Nanobody variants against a Sulfitobacter STAS domain protein

The target is a STAS domain-containing protein from Sulfitobacter, possibly just one domain of it: MTCKIMLSDRLHSGKADDLIRLLAQKSGQDITIDGLKVLSVGARAAEILLRFQRFCLSSGHVFQIEASPDFVDDLRLMGMAEALLGGEQPL

The starting binder is a nanobody of 124 residues: QVQLVESGGGLVQAGGSLRLSCAASRRNSGFPAMAWFRQAPGKEREFVAKILVFIDETTYGDSVKGRFTISRDNAEYLVYLQMDSLKPEDTAVYYCAATKTGSDGYSAGDYDYWGQGTQVTVSS

A model of the two together, with the target as the first chain:
């Protein structure tokens, strides 16, 4: 069963704790992140998503992000686009 | 069914140390949170420590803060409880617990999976 998680439009450092709790509550299943309305993402939020992705993959679950162009651009500026958007599969 | 197995319990003198381990019977079980609880005779099960796995956030009960440390081995899905400066009131059966729902709770009811427990006895 795939769980879809909707992100807010601005994921700056002040949103980090909320993002952590949201992801933790939905773990243990296949995840699709709905990032189509994201206008900006900060480095801390991107790191949290990367850590959660690795957790999902190591536990045998699918992790995918549906990213807006702005989301993709911010990830590219941080050097994280390939890692988060590259379509890694569970082990 | 996933099983949790505790080890490392025993008898130790006050002021001593022990390290408890908790292993899951299935690797890659995907537990977002794992915790230690303890229960002394005639008492309710007490929260000791928890770890939110993907971000390594740790939280401790007031009675053990500064003396106990929860940690984990990401590669082996092992969780440890290092217990230092042990006191007689730490005497209890220690239980490892885990949840798949990601509940960030301090209550035994927030955890879905439990080990059978390991006895820790601290003599004066």

The site is mostly helical, spanning a stretch of the target from Ile20 to the loop residues Ser27 and Gly28, and another from Arg44 to Ser59. It offers hydrophobic side chains (Ile20, Ile48, Phe52, Phe55) alongside arginines (Arg21, Arg44, Arg51). Numbering is sequential along each chain, not by an antibody scheme.

All structures and binding outcomes here are computed predictions, and none is a laboratory measurement. Each variant is built on and compared with the reference, the best design up to that point. Swaps are always in the binder.

1. What does Pro32→Val + Ile55→Leu + Gly105→Met do to the starting design? The combination is computed to be favorable and becomes the reference. In CDR1, Val32 keeps proline's contacts with the target's Ser27 and Phe55 and adds Ala24. In CDR2, Leu55 reaches the target's Ile48 as well as Ile20 and Arg51. Met105 in CDR3 only grazes the target's Ala24, but the binder's Lys100 and Thr101 gain hydrogen bonds to the target. These gains may outweigh packing lost by the binder's Leu52 and Phe54, though no single swap can be credited.

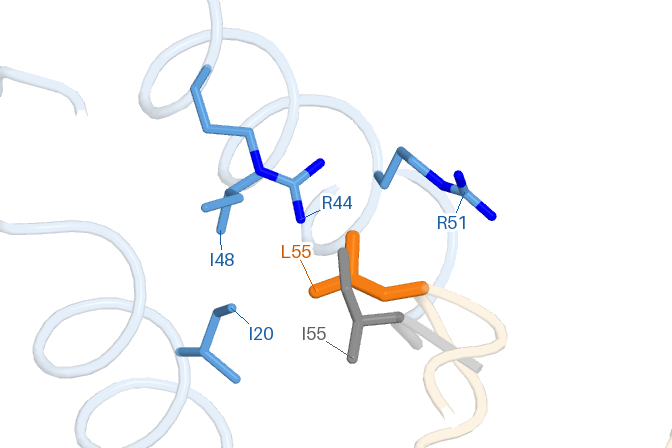
Ile55→Leu beside the target's Ile20, Arg44, Ile48 and Arg51, with the old side chain gray, the new one orange and target residues blue. These views use one predicted model apiece and draw its polar contacts as dashes; the description keeps to bonds found in a majority of the models.

2. How does Phe54→Asn in CDR2 fare? It is computed to be strongly unfavorable. Phe54 lies against the target's Arg51, Phe52 and Phe55 and makes a backbone hydrogen bond with Arg51. With asparagine, the binder has no reliable placement, probably because a small polar amide cannot replace a ring in this aromatic patch.

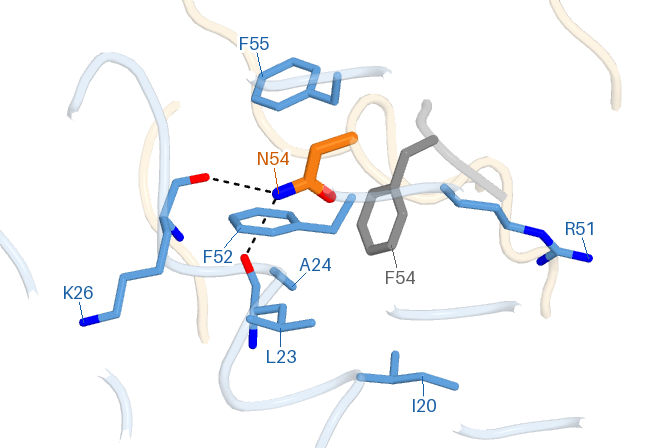
Phe54→Asn, with target residues including Arg51, Phe52 and Phe55.

3. What comes of Asn28→Met in CDR1? The swap is computed to be about neutral, so the reference stays. Asn28 only brushes the target's Ser58, and methionine finds no lasting partner. The binder also loses Val53's packing on the target's Phe55 and Asp56's salt bridge to Arg51, which suggests that neither is indispensable.

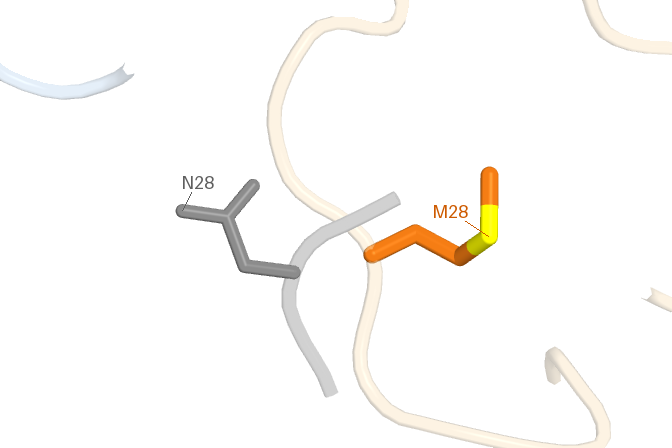
Asn28→Met, with the old binder laid onto the new pose and no target residue near enough to draw.

4. What about Val32→Ala + Thr101→Ser + Ser103→Asp? Together they are computed to make little difference and are not kept. Ala32 retains only faint contact with the target's Ser27 and Phe55. Ser101 trades threonine's hydrogen bonds to the target's Ala24 and Gln25 backbone for packing on Ser27, while Asp103 rests on Gln25 as serine did. The thinner contacts carry no evident net cost.

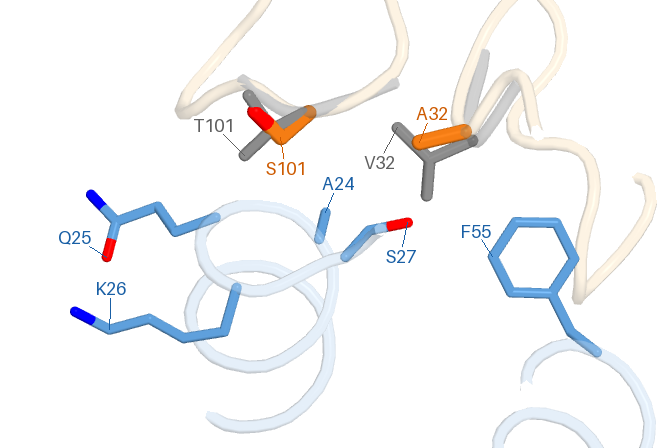
Thr101→Ser and Val32→Ala near the target's Ala24, Gln25, Ser27 and Phe55.

5. Where does Gly30→Lys + Phe54→Asn + Ser103→Tyr lead? This variant is computed to be highly unfavorable, with no dependable binding position. In the reference, Gly30 skims the target's Ser27, Phe55 and Ser59, and Ser103 sits against Gln25. Since Phe54→Asn alone has the same effect, little can be learned about the larger residues at 30 and 103.

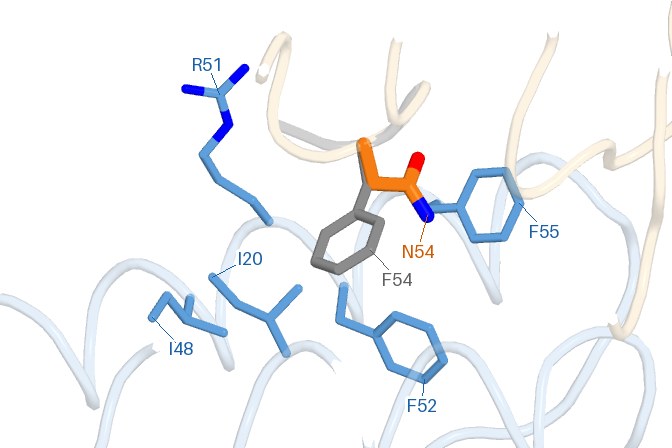
Phe54→Asn laid onto the earlier pose, near the target's Arg51, Phe52 and Phe55.

6. How does the binder respond to Leu52→Trp + Lys100→Thr + Thr101→Phe? The set is computed to be very unfavorable, and the complex is no longer predicted with confidence. Leu52 had only slight contact with the target's Ile20, while Lys100 made a backbone hydrogen bond with Ser27. Phe101 lacks the hydroxyl that threonine offered to the target's Ala24 and Gln25 backbone, but variant 4 loses those bonds without harm. Added bulk or the loss of lysine is a likelier cause.

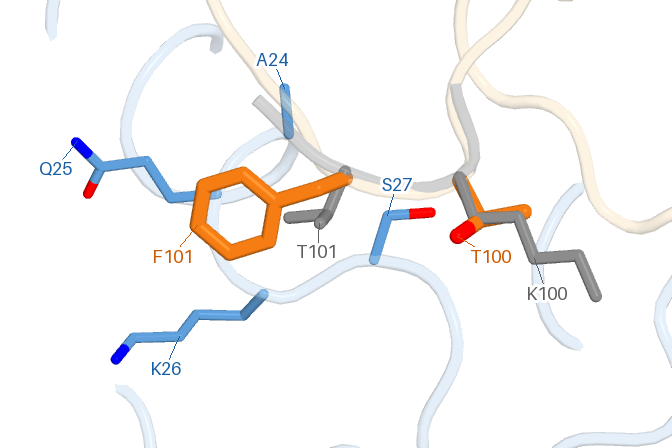
Thr101→Phe and Lys100→Thr laid onto the earlier pose, beside the target's Ala24, Gln25, Lys26 and Ser27.

7. What is the effect of Ala33→Phe in CDR1? It is computed to be favorable, and this variant becomes the reference. Ala33 has no steady contact, and the new ring only brushes the target's Ala24. However, the binder's Ser103 gains a hydrogen bond to the target's Gln25. The ring may act indirectly, by supporting CDR3.

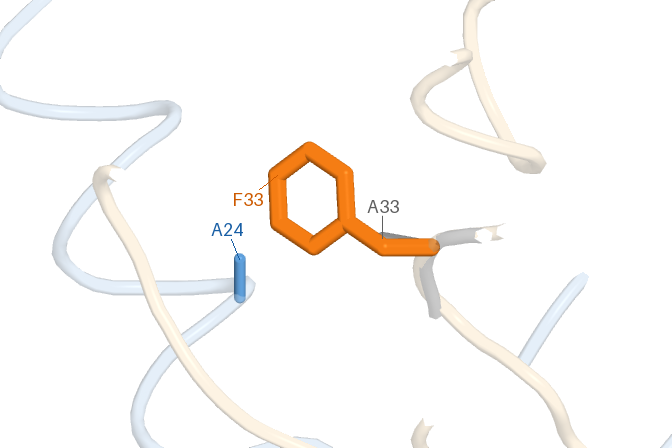
Ala33→Phe next to the target's Ala24.

8. What happens with Phe33→Ser + Leu55→Thr + Ser103→Asp? The result is computed to be strongly unfavorable, and the binder's placement becomes uncertain. Serine removes the ring just gained at 33, and aspartate replaces the hydroxyl group bonded to the target's Gln25. Threonine is shorter and more polar than the leucine covering the target's Ile20, Ile48 and Arg51. Any of these could contribute.

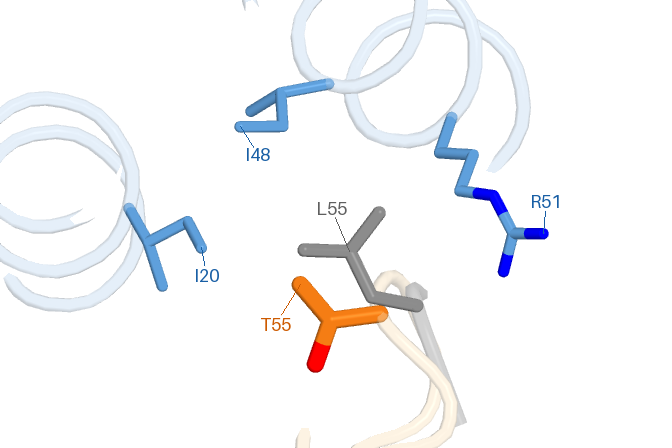
Leu55→Thr with the target's Ile20, Ile48 and Arg51.

9. How does Val32→Pro + Glu57→Arg + Ser103→Asp compare? It is computed to be unfavorable by a wide margin. Pro32 touches the same target residues as valine, but Arg57 in CDR2 turns glutamate's salt bridge with the target's Arg44 into a meeting of like charges. The binder's Arg72 also comes close to the target's Arg51. Asp103 loses serine's hold on the target's Gln25, and contacts made by the binder's Phe54, Lys100 and Thr101 fall away. Repulsion is plausibly part of the cost.

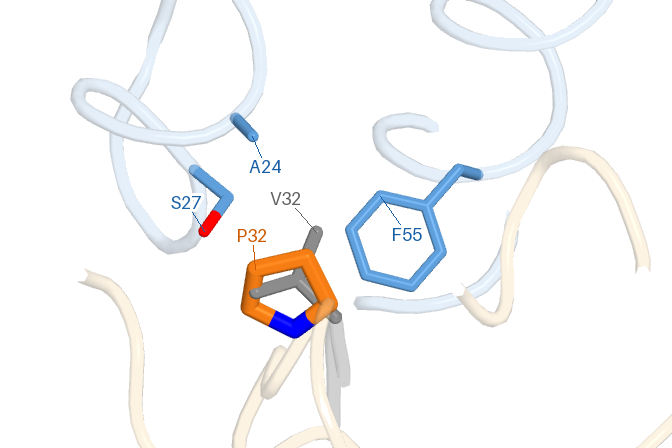
Val32→Pro beside the target's Ala24, Ser27 and Phe55.

10. What follows from Val32→Pro + Phe33→Ala + Met105→Gly? This trio is computed to be sharply unfavorable, leaving no trustworthy pose. It replaces the valine packed on the target's Ala24, Ser27 and Phe55, along with residues that have little or no direct contact. Only Leu55 now differs from the starting design, so leucine by itself seems unable to sustain the earlier gains.

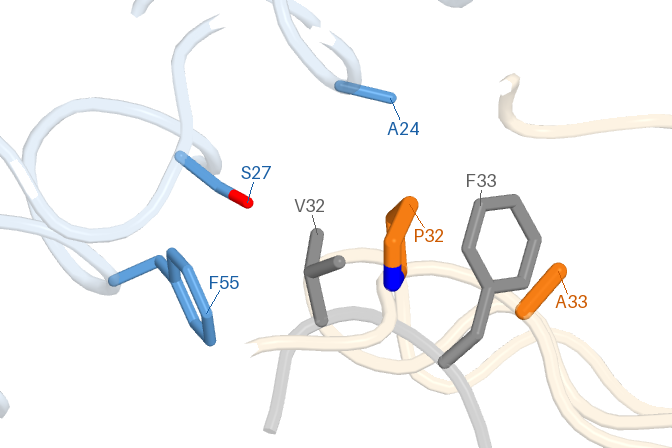
Val32→Pro and Phe33→Ala near the target's Ala24, Ser27 and Phe55.

11. What does Leu55→Gly + Asp56→Val + Glu57→Asp do in CDR2? The change is computed to be very unfavorable, and no convincing complex forms. Glycine removes the side chain packed on the target's Ile20, Ile48 and Arg51. Valine cannot keep Asp56's salt bridge to the target's Arg51, and Asp57 has less reach toward Arg44 than glutamate. Packing and charge pairing probably suffer together.

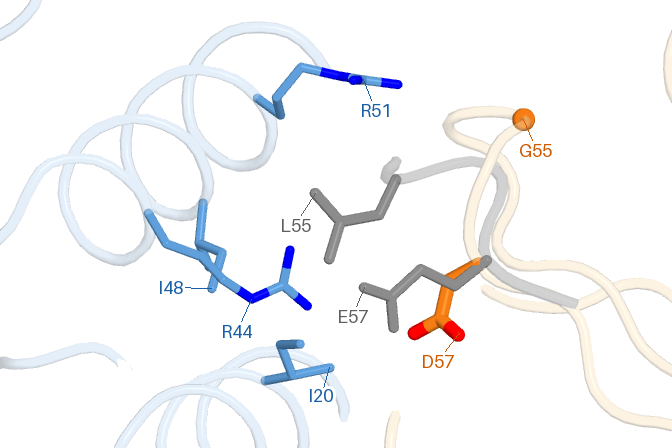
Leu55→Gly and Glu57→Asp laid onto the earlier pose, with the target's Ile20, Arg44, Ile48 and Arg51.

12. How does Val32→Ile + Phe54→Tyr + Leu55→Phe turn out? It is computed to be strongly unfavorable, with the binder's position left unresolved. Each swap enlarges a side chain already packed against the target: Val32 by Ala24, Phe54 by Phe52, and Leu55 by Ile20 and Ile48. Similar chemistry may not be enough where space is tight, although the swaps cannot be judged separately.

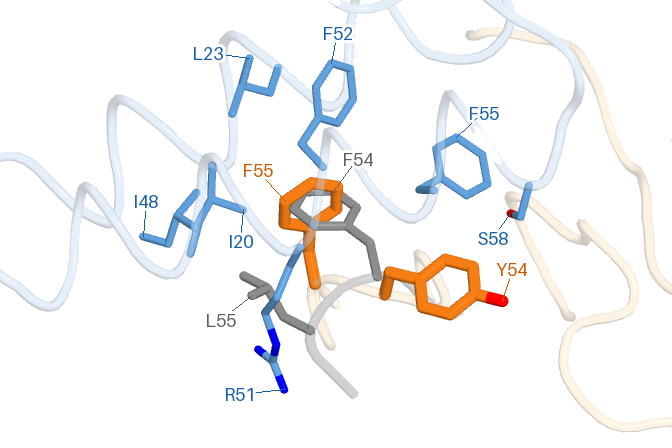
Leu55→Phe and Phe54→Tyr among target residues including Ile20, Ile48, Arg51, Phe52 and Phe55.

13. And Phe54→Asp + Gly102→Gln + Ser103→Gly? These swaps are computed to be highly unfavorable, and no pose can be relied on. Aspartate could in principle pair with the target's Arg51, but like asparagine it gives up the ring packed on Phe52 and Phe55. Gln102 adds a side chain where glycine's backbone bonds to the backbone of the target's Ala24, and Gly103 drops the hydroxyl serving Gln25.

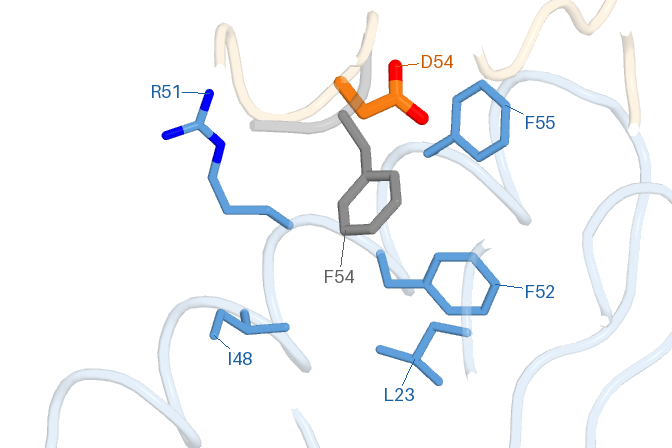
Phe54→Asp laid onto the earlier pose, near the target's Ile48, Arg51, Phe52 and Phe55.

14. What results from Asn28→His + Phe33→Tyr + Val53→Pro? The variant is computed to be much less favorable. His28 gains packing on the target's Gly28 and Ser59 and a hydrogen bond to the Ser59 backbone. Pro53 keeps valine's contact with the target's Phe55, while Tyr33 loses touch with Ala24. The whole binder shifts, pulling Val32 off the target's Ser27 and Phe55 and breaking Phe54's backbone bond to Arg51. New contacts at the rim apparently do not repay these losses.

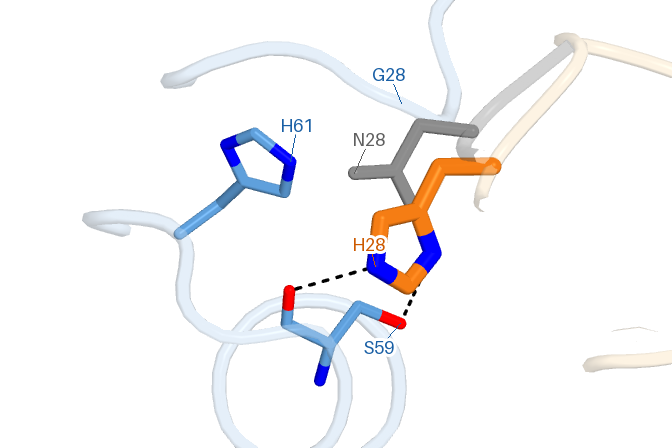
Asn28→His, with the old binder laid onto the new pose, beside the target's Gly28, Ser59 and His61.

15. What does Gly30→Arg do in CDR1? It is computed to be unfavorable. Where glycine only skims the target's Phe55 and Ser59, arginine packs on them and hydrogen-bonds to Ser58. These added contacts do not explain the outcome; the loop may need glycine's backbone freedom.

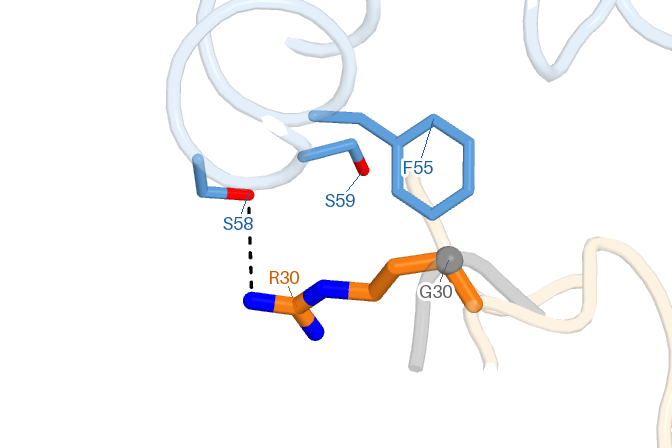
Gly30→Arg with the target's Phe55, Ser58 and Ser59.

16. How does Lys100→Gly in CDR3 fare? This swap is computed to be strongly unfavorable. The backbone hydrogen bond to the target's Ser27 survives, but the binder's Phe54 and Gly102 lose theirs to the target's Arg51 and Ala24. Lysine's long side chain may help hold the loop in shape, whereas glycine loosens it.

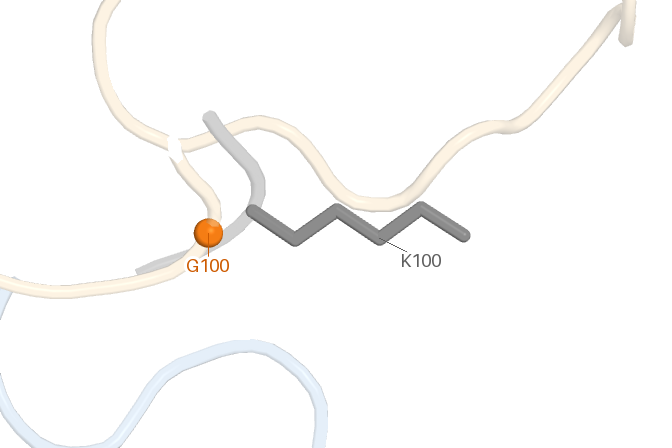
Lys100→Gly, with no target residue close enough to be drawn.

17. What comes of Lys100→Arg + Thr101→Ser + Ala108→Pro in CDR3? The combination is computed to be favorable and becomes the reference. Arg100 remains long and positive and keeps the backbone bond to the target's Ser27. Ser101 gives up threonine's hydrogen bonds and only lightly touches the target's Ala24, Gln25 and Ser27. Position 108 has no steady contact before or after. The contacts do not account for the gain, though proline might stiffen the loop.

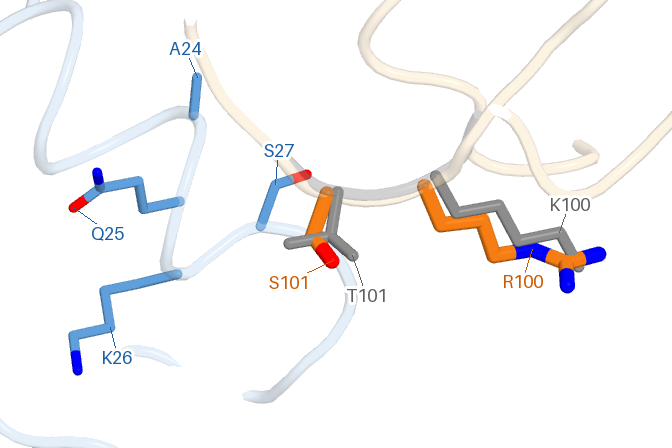
Thr101→Ser and Lys100→Arg beside the target's Ala24, Gln25, Lys26 and Ser27.

Variant 17 is the best design overall, carrying Pro32→Val + Ala33→Phe + Ile55→Leu + Lys100→Arg + Thr101→Ser + Gly105→Met + Ala108→Pro. It is computed to be far more favorable than the start, with a confidently predicted interface.

Its sequence is: QVQLVESGGGLVQAGGSLRLSCAASRRNSGFVFMAWFRQAPGKEREFVAKILVFLDETTYGDSVKGRFTISRDNAEYLVYLQMDSLKPEDTAVYYCAATRSGSDMYSPGDYDYWGQGTQVTVSS

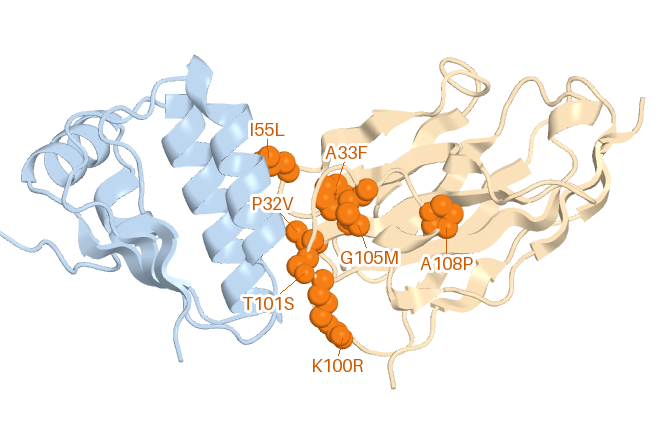
The final complex, with the target pale blue, the binder pale orange and side chains that differ from the start as orange spheres.

What, then, does this target want from a binder? The predictions favor a hydrophobic core, with the binder's Phe54 against the target's Arg51, Phe52 and Phe55, Leu55 over Ile20 and Ile48, and Val32 and Val53 on the target's Phe55. The case is clearest for Phe54, since the others change only in combinations. Asp56 supplies a negative partner for the target's Arg51, though that bridge appears less essential.

In CDR3, the predictions favor a long basic residue at 100, bonded through its backbone to the target's Ser27, glycine at 102 against Ala24, and serine at 103 for Gln25. Phenylalanine at 33 is favored despite scant direct contact.

They disfavor small polar residues at 54, glycine at 100 and arginine at 30. Less certainly, they warn against shrinking or enlarging Leu55, placing positive charge near the target's arginines, and gaining rim contacts at the price of shifting the core.